# A nanobody against immunity protein Imm1, mutation by mutation

Picture a proline on a loop, just past a strand bearing a phenylalanine. Its rigid, nonpolar ring marked one end of our site on immunity protein Imm1 from Saccharopolyspora. Every structure and outcome you will meet was computed rather than measured, and the predictions may be mistaken.

The target, possibly one domain of the protein: MTLTHEEPGIYGREVLDLTLIDIDDAIDQIRMTDQRRRNPNAGIAWFVQFGAEASEGLVLGIRGEVGALQWFTPTELLKPANGRNQDDVDYFTGPTGDHCPMSSELPSAEVLGVLREFASTRSKPTGLEWVPEA

The starting nanobody: QVQLVESGGGLVQAGGSLRLSCAASGYTDSIWSMGWFRQAPGKEREGVAAMIIGTDETLYADSVKGRFTISRDKGKNTVYLQMDSLKPEDTATYYCAALTIRDGSFATMHWGQGTQVTVSS

This is the structural model for those sequences.
Amino acid sequence: MTLTHEEPGIYGREVLDLTLIDIDDAIDQIRMTDQRRRNPNAGIAWFVQFGAEASEGLVLGIRGEVGALQWFTPTELLKPANGRNQDDVDYFTGPTGDHCPMSSELPSAEVLGVLREFASTRSKPTGLEWVPEA
Amino acid sequence: QVQLVESGGGLVQAGGSLRLSCAASGYTDSIWSMGWFRQAPGKEREGVAAMIIGTDETLYADSVKGRFTISRDKGKNTVYLQMDSLKPEDTATYYCAALTIRDGSFATMHWGQGTQVTVSS
Repeated sequence: MTLTHEEPGIYGREVLDLTLIDIDDAIDQIRMTDQRRRNPNAGIAWFVQFGAEASEGLVLGIRGEVGALQWFTPTELLKPANGRNQDDVDYFTGPTGDHCPMSSELPSAEVLGVLREFASTRSKPTGLEWVPEA
Repeated sequence: QVQLVESGGGLVQAGGSLRLSCAASGYTDSIWSMGWFRQAPGKEREGVAAMIIGTDETLYADSVKGRFTISRDKGKNTVYLQMDSLKPEDTATYYCAALTIRDGSFATMHWGQGTQVTVSS
């Protein structure tokens, strides 16, 4: 059985559009979905943008005490410079998933702090150092 | 998977023009953007031009604005880079890239094999 019934979202991708949802409600949704994960060894990832036509966005995943981050634009794909993931870990955006990028995981409190900064500034978060993904 | 096939590179004199093409195939519904990067010997790879596929919004590096134009075929996942008024400093390997964000996990950059553009004086 697939994982679509837990959080199928809109077919294609799981997107949090910050023009449509308040940041506190978005964080509540992320944490509720994390608590209801069917697979305790995997996380749930979200694509976060300001509107469907935004030219940049944040990918974040949460799995309990840790989460993963990416920043993307049409010409950039970045991950945290000091990420610490050590194991093969999957994150899901609906029915499918993939391993998180190596060294992309941080404590979940820091991941959510980055999300709050993005929501406030609408710009690439500065509370961490970013490096290109290989 | 997404596969990218580039064509159109070559040798051209300064002031000349070239047109690069990149065709995407495979699971193309997840492509969010397509674009071009370049890497000259001893330099880091840099973005040149990109297009968001859903909106056709374009982005250019300052060094190529007014000289290069990214475009695409309507309804297809083929992008073009028209390069006019070429300069010796445009000499590089040009890579097509596609960013997917609908592939069911994290965002992924997919790369073509690269095509050489050489601009002689």

Numbering runs sequentially along each chain, with no antibody scheme. That proline was P74, and the binder's CDR1 and CDR2 gathered around it. CDR3 stretched across the target's strand residues F47, V59, Q70, F72 and L77 toward a loop carrying Y91 and D98. At each step, a script mutated the best design so far, which I'll call the template.

## Step 1: W32->F + D103->E

Predicted affinity increased with this pair, and it became the template. In CDR1, phenylalanine kept tryptophan's contacts with the target's S55, F72 and P74, giving up T73. In CDR3, either acid only grazed target T96, although binder S105 gained a hydrogen bond to that residue's backbone. We cannot say which mutation helped.

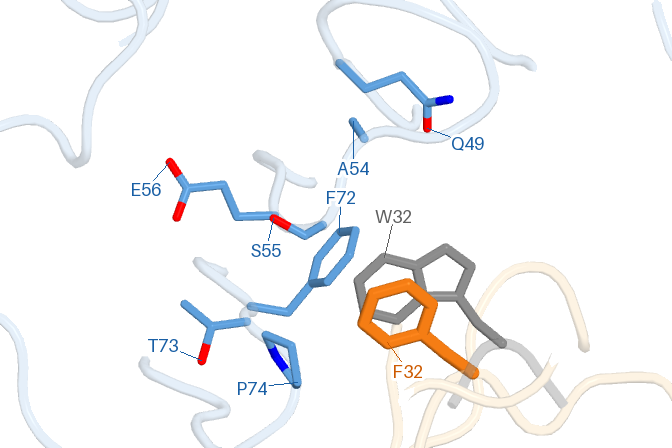
W32->F beside target S55, F72, T73 and P74, with the old side chain gray, the new one orange and target residues blue. In every panel, a dashed line is a polar contact in that particular model; only those that persist from model to model count as bonds in the text.

## Step 2: F106->M

This CDR3 mutation decreased predicted affinity. Phenylalanine had spanned the target's V59, A68, Q70, Y91 and D98 through P101. Methionine reached A45 but lost A68 and the D98 stretch, while binder S105 lost its hydrogen bonds to the Y91 and T93 backbones. In this template, the broad ring may have helped seat its neighbor.

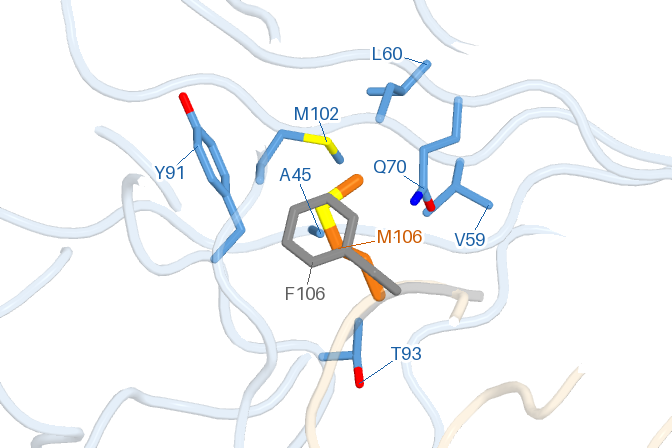
F106->M among target A45, V59, Q70 and Y91.

## Step 3: S105->H + T108->W

Predicted affinity decreased sharply, and the complex could not be modelled reliably. Binder S105 had hydrogen-bonded to the backbones of target Y91, T93 and T96, whereas T108 had only brushed L77. Both CDR3 replacements were bulkier, so crowding at either position is plausible.

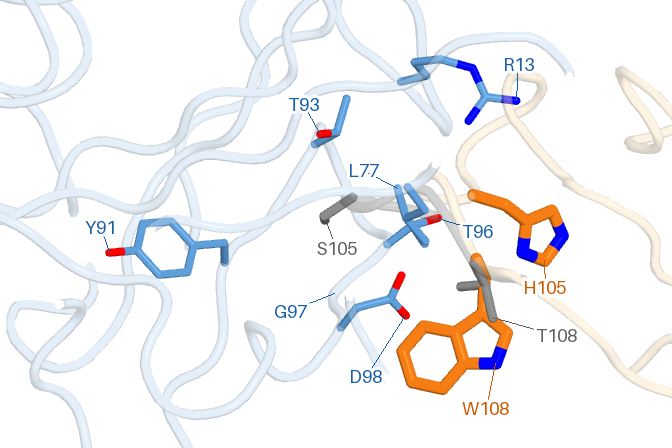
S105->H + T108->W laid onto the earlier design's pose, near target L77, Y91, T93 and T96.

## Step 4: L59->I + L99->G + S105->G

Together these brought a large decrease in predicted affinity, with no dependable binding arrangement. The binder's L59, in CDR2, had touched target P74, and its L99, in CDR3, had lain against F72 and L77. The glycines removed that second leucine's nonpolar surface and the S105 hydroxyl, and may have loosened CDR3.

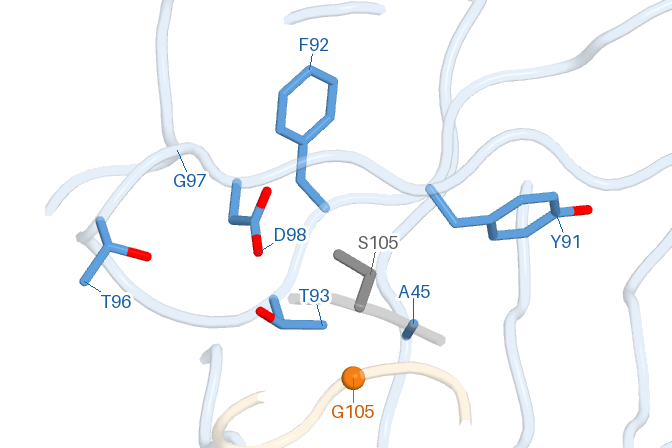
S105->G near target Y91, T93 and T96.

## Step 5: L99->R + T108->S

Here predicted affinity decreased steeply, and the binder's placement became uncertain. Arginine put a charge where leucine had met the target's nonpolar F72 and L77. That seems likelier to matter than trimming the peripheral T108, but the two were not separated.

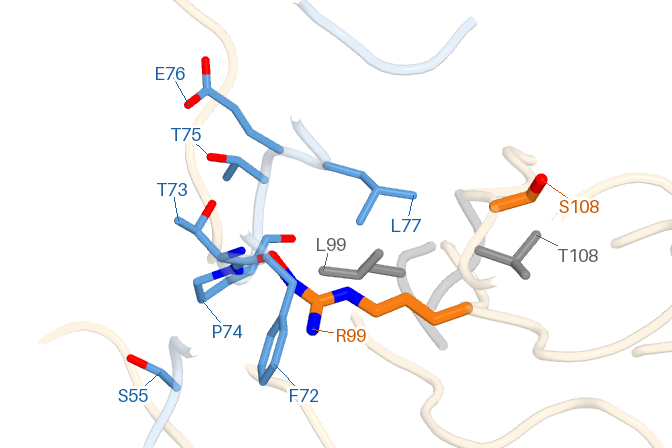
L99->R + T108->S near target F72 and L77.

## Step 6: A50->T

This CDR2 mutation increased predicted affinity and joined the template. Alanine had scarcely reached the target's P74 and T75, while threonine rested against both. Binder A107 also gained contact with target L77. A slightly larger side chain probably filled spare room beside the proline.

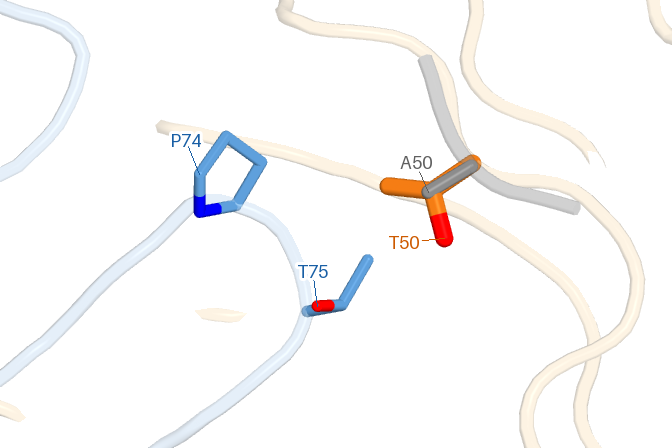
A50->T against target P74 and T75.

## Step 7: Y27->R

Predicted affinity was essentially unchanged, so the template stayed. Neither tyrosine nor arginine made lasting contact with the target from this CDR1 position. Binder F106 gained a backbone hydrogen bond to target D98, without evident benefit.

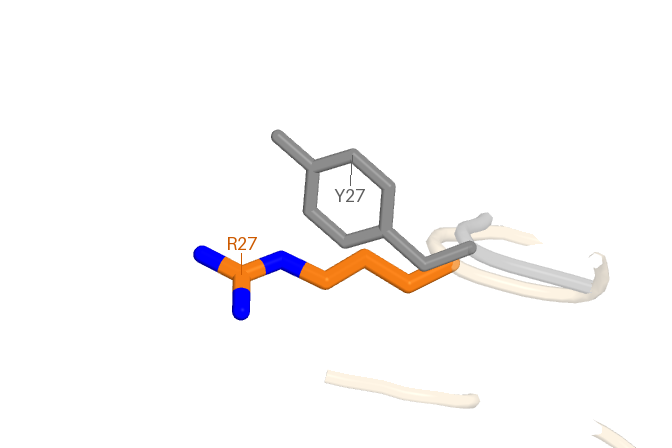
Y27->R, with no target residue close enough to be drawn.

## Step 8: G104->S

Serine left predicted affinity about level and was not kept. Glycine had skimmed the target's F47, T93 and D98. Serine touched D98 and hydrogen-bonded to it, but binder S105 lost its own backbone bond to that aspartate. The gain and loss may have cancelled.

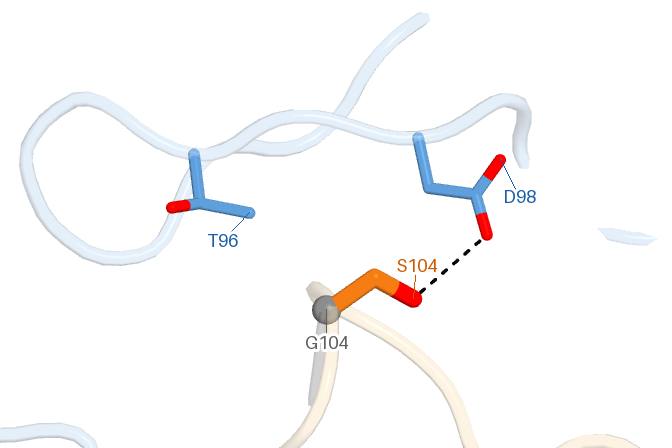
G104->S beside target T96 and D98.

## Step 9: S33->P + L59->M + S105->R

A large decrease in predicted affinity followed, and no trustworthy complex emerged. Binder S33, in CDR1, had hydrogen-bonded to the backbone of target P74, which proline cannot do. Methionine altered another P74 contact, and arginine replaced the small serine lying against target Y91. Any of these could have been responsible.

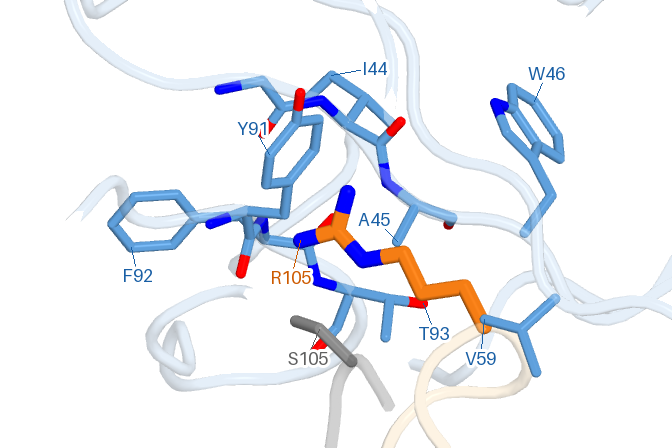
S105->R laid onto the earlier design's pose, near target A45, V59, Y91 and T93.

## Step 10: I52->V + A107->Y

This pair decreased predicted affinity greatly. In CDR2, valine still touched target P74. In CDR3, tyrosine retained alanine's L77 contact and backbone bond to Q70, and added the target's F47, V59 and F72. Binder R102 even gained a salt bridge to D98.

But look at the neighbors: binder L99 and I101 both lost F72, and R102 lost F47. The new ring may have displaced them, though valine's share is unknown.

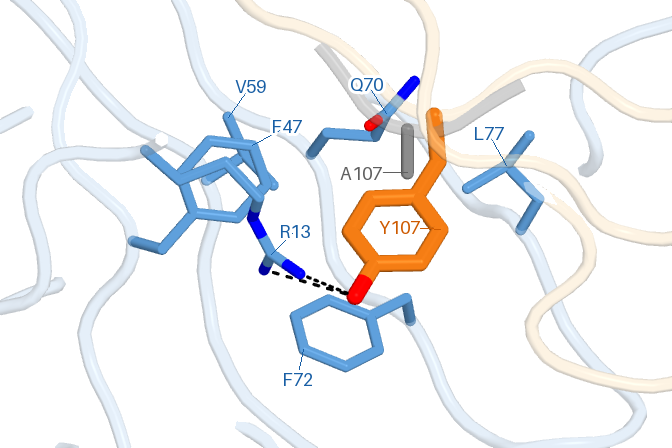
A107->Y among target F47, V59, Q70, F72 and L77.

## Step 11: R102->T + G104->N

With these CDR3 mutations, predicted affinity decreased markedly. Arginine had lain along the target's R13, V15 and F47 and hydrogen-bonded to R13 and Q49. Threonine merely grazed F47, and asparagine made only glancing contacts around D98. Binder L99 also lost target F72 and L77. Losing arginine's reach is a plausible cause, though it was not tested alone.

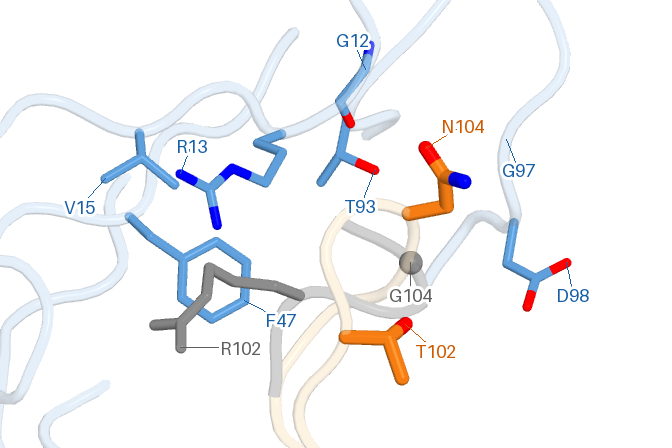
R102->T + G104->N near target R13, V15, F47 and D98.

## Step 12: S105->H + F106->V

The result was a steep decrease in predicted affinity. Histidine lost serine's hydrogen bonds to the target's Y91, T93 and D98, and valine retained only target P101 from phenylalanine's broad footprint. Binder A107 lost its backbone bond to Q70 too. This stretch of CDR3 appeared to have slipped from its seat.

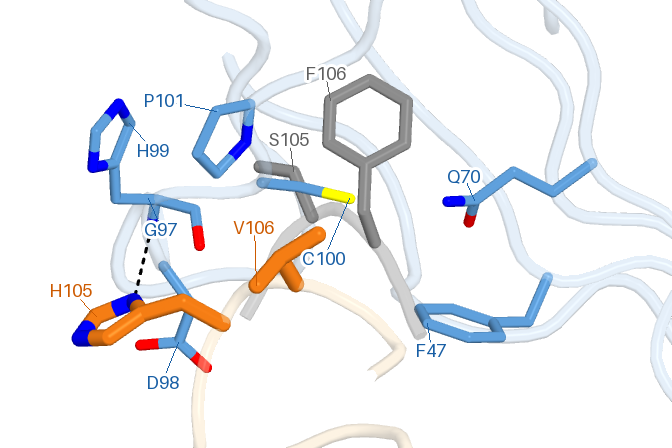
S105->H + F106->V near target Q70, H99, C100 and P101.

## Step 13: Y27->R + E103->G + F106->M

Predicted affinity increased, and all three mutations entered the template. Arginine now formed a salt bridge with target D98. Methionine touched the target's A45, V59, A68, Q70, Y91 and M102, and its backbone hydrogen-bonded to that of Y91. Glycine, like the glutamate before it, hardly met the target, but neighboring G104 gained backbone bonds to T93 and G94. Meanwhile, binder L99 lost F72 and S105 lost Y91.

Remember that on earlier templates, arginine alone had been neutral and methionine alone unfavorable. Glycine's flexibility may have let CDR3 settle differently, but no variant isolated it, so the credit belongs to the combination.

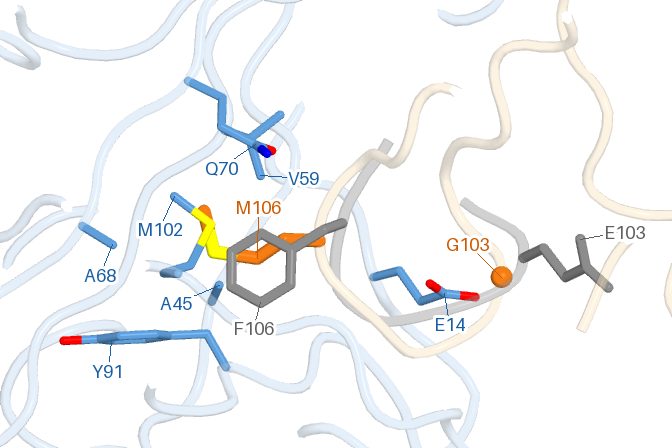
E103->G + F106->M near target E14, A45, V59, Q70, Y91 and M102.

## Step 14: I101->P

Proline decreased predicted affinity sharply, leaving the binding arrangement unresolved. Isoleucine had bridged the target's F47 and F72 rings. Proline has less reach and restricts the backbone, so it probably spoiled both that fit and the shape of CDR3.

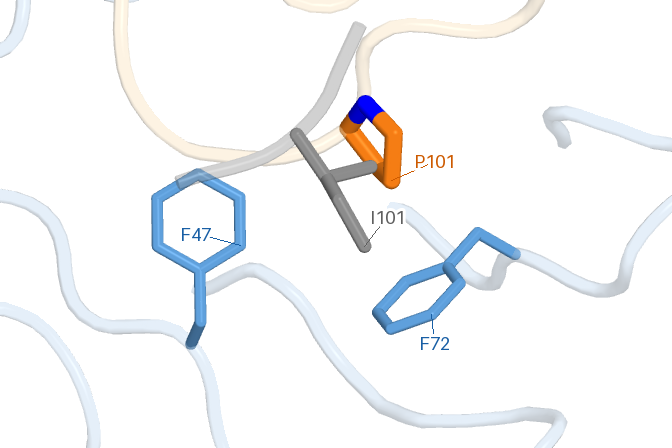
I101->P beside target F47 and F72.

## Step 15: I101->L

Predicted affinity decreased greatly with leucine. It still touched target F47 and F72, but the binder shifted. Its R27 lost the D98 salt bridge, R102 lost V15, and G104 lost its bond to the T93 backbone. New contacts with target T75 and P101 did not compensate. Isoleucine's branching, close to the backbone, may have helped position the loop.

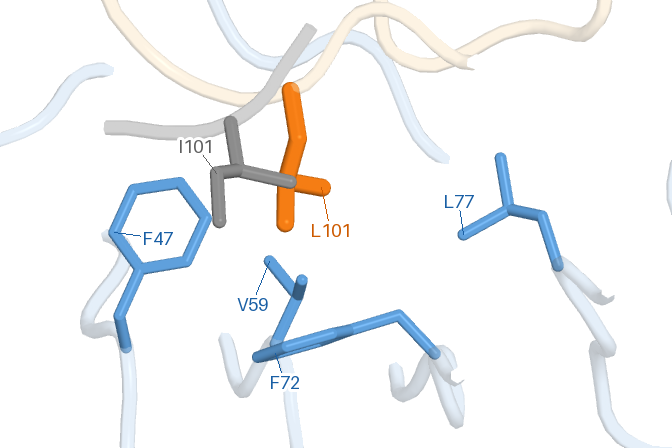
I101->L among target F47, V59, F72 and L77.

## Step 16: S33->G + L99->R + T108->S

These mutations produced a large decrease in predicted affinity and no reliable placement. Glycine removed the hydroxyl that had bonded to the target's P74 backbone, and arginine replaced a leucine resting on L77. The two CDR3 mutations had already fared badly together in step 5, so we learned little about glycine.

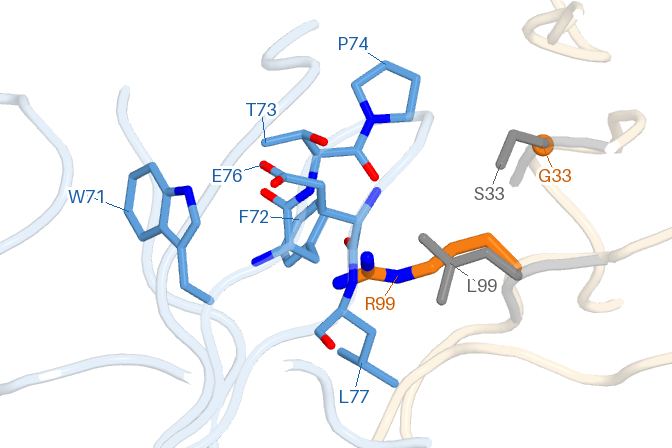
S33->G + L99->R laid onto the earlier design's pose, near target F72, P74 and L77.

## Step 17: R27->S + I101->Y

Predicted affinity decreased heavily with this pair. Serine gave up the salt bridge to target D98, and tyrosine kept F47 but lost F72. Binder R102 also lost the target's V15, F47 and Q49. Tyrosine may have fitted poorly between the rings, but the missing salt bridge clouds that reading.

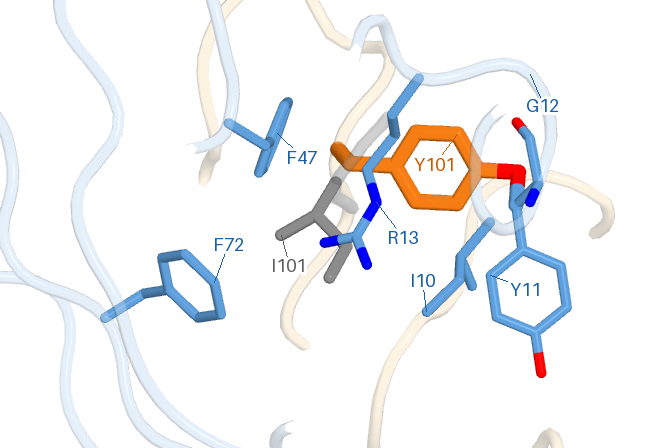
I101->Y near target R13, F47 and F72.

## The final design

The best design came from step 13. Relative to the start, it carried Y27->R + W32->F + A50->T + D103->G + F106->M. Its predicted affinity had increased greatly, and its interface was modelled with confidence.

Its sequence: QVQLVESGGGLVQAGGSLRLSCAASGRTDSIFSMGWFRQAPGKEREGVATMIIGTDETLYADSVKGRFTISRDKGKNTVYLQMDSLKPEDTATYYCAALTIRGGSMATMHWGQGTQVTVSS

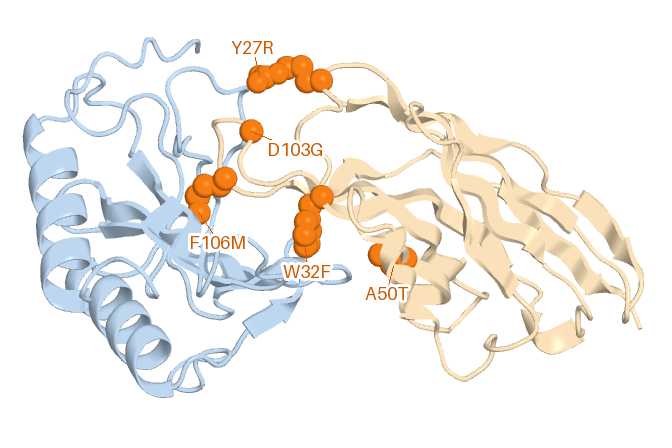
The whole final complex, with the target pale blue, the binder pale orange and side chains that differ from the start as orange spheres.

So what did this target want? Around its P74, the predictions favored a close collar of binder residues: F32, I52 and L59 for nonpolar contact, S33 for a hydrogen bond, and threonine over alanine at 50.

Across the target's strands, they favored isoleucine at binder position 101, between F47 and F72. Beside it, the best design kept L99 and M109 against L77, a long R102 reaching V15 and Q49, and a small A107 whose backbone bonded to Q70.

Along the target's Y91 to D98 loop, they favored small residues at binder positions 103 to 105, with backbone hydrogen bonds from G104 and S105. Position 106 suited a sizeable hydrophobic side chain, with methionine preferred only in the design that also had G103 and the salt-bridging R27.

The predictions argued against replacing binder I101, even with leucine. On weaker evidence from combined mutations, they also disfavored charge or glycine at 99, shortening R102, replacing S33 or S105, and bulk at 107. Above all, they favored new contacts that left the neighboring CDR3 residues well seated.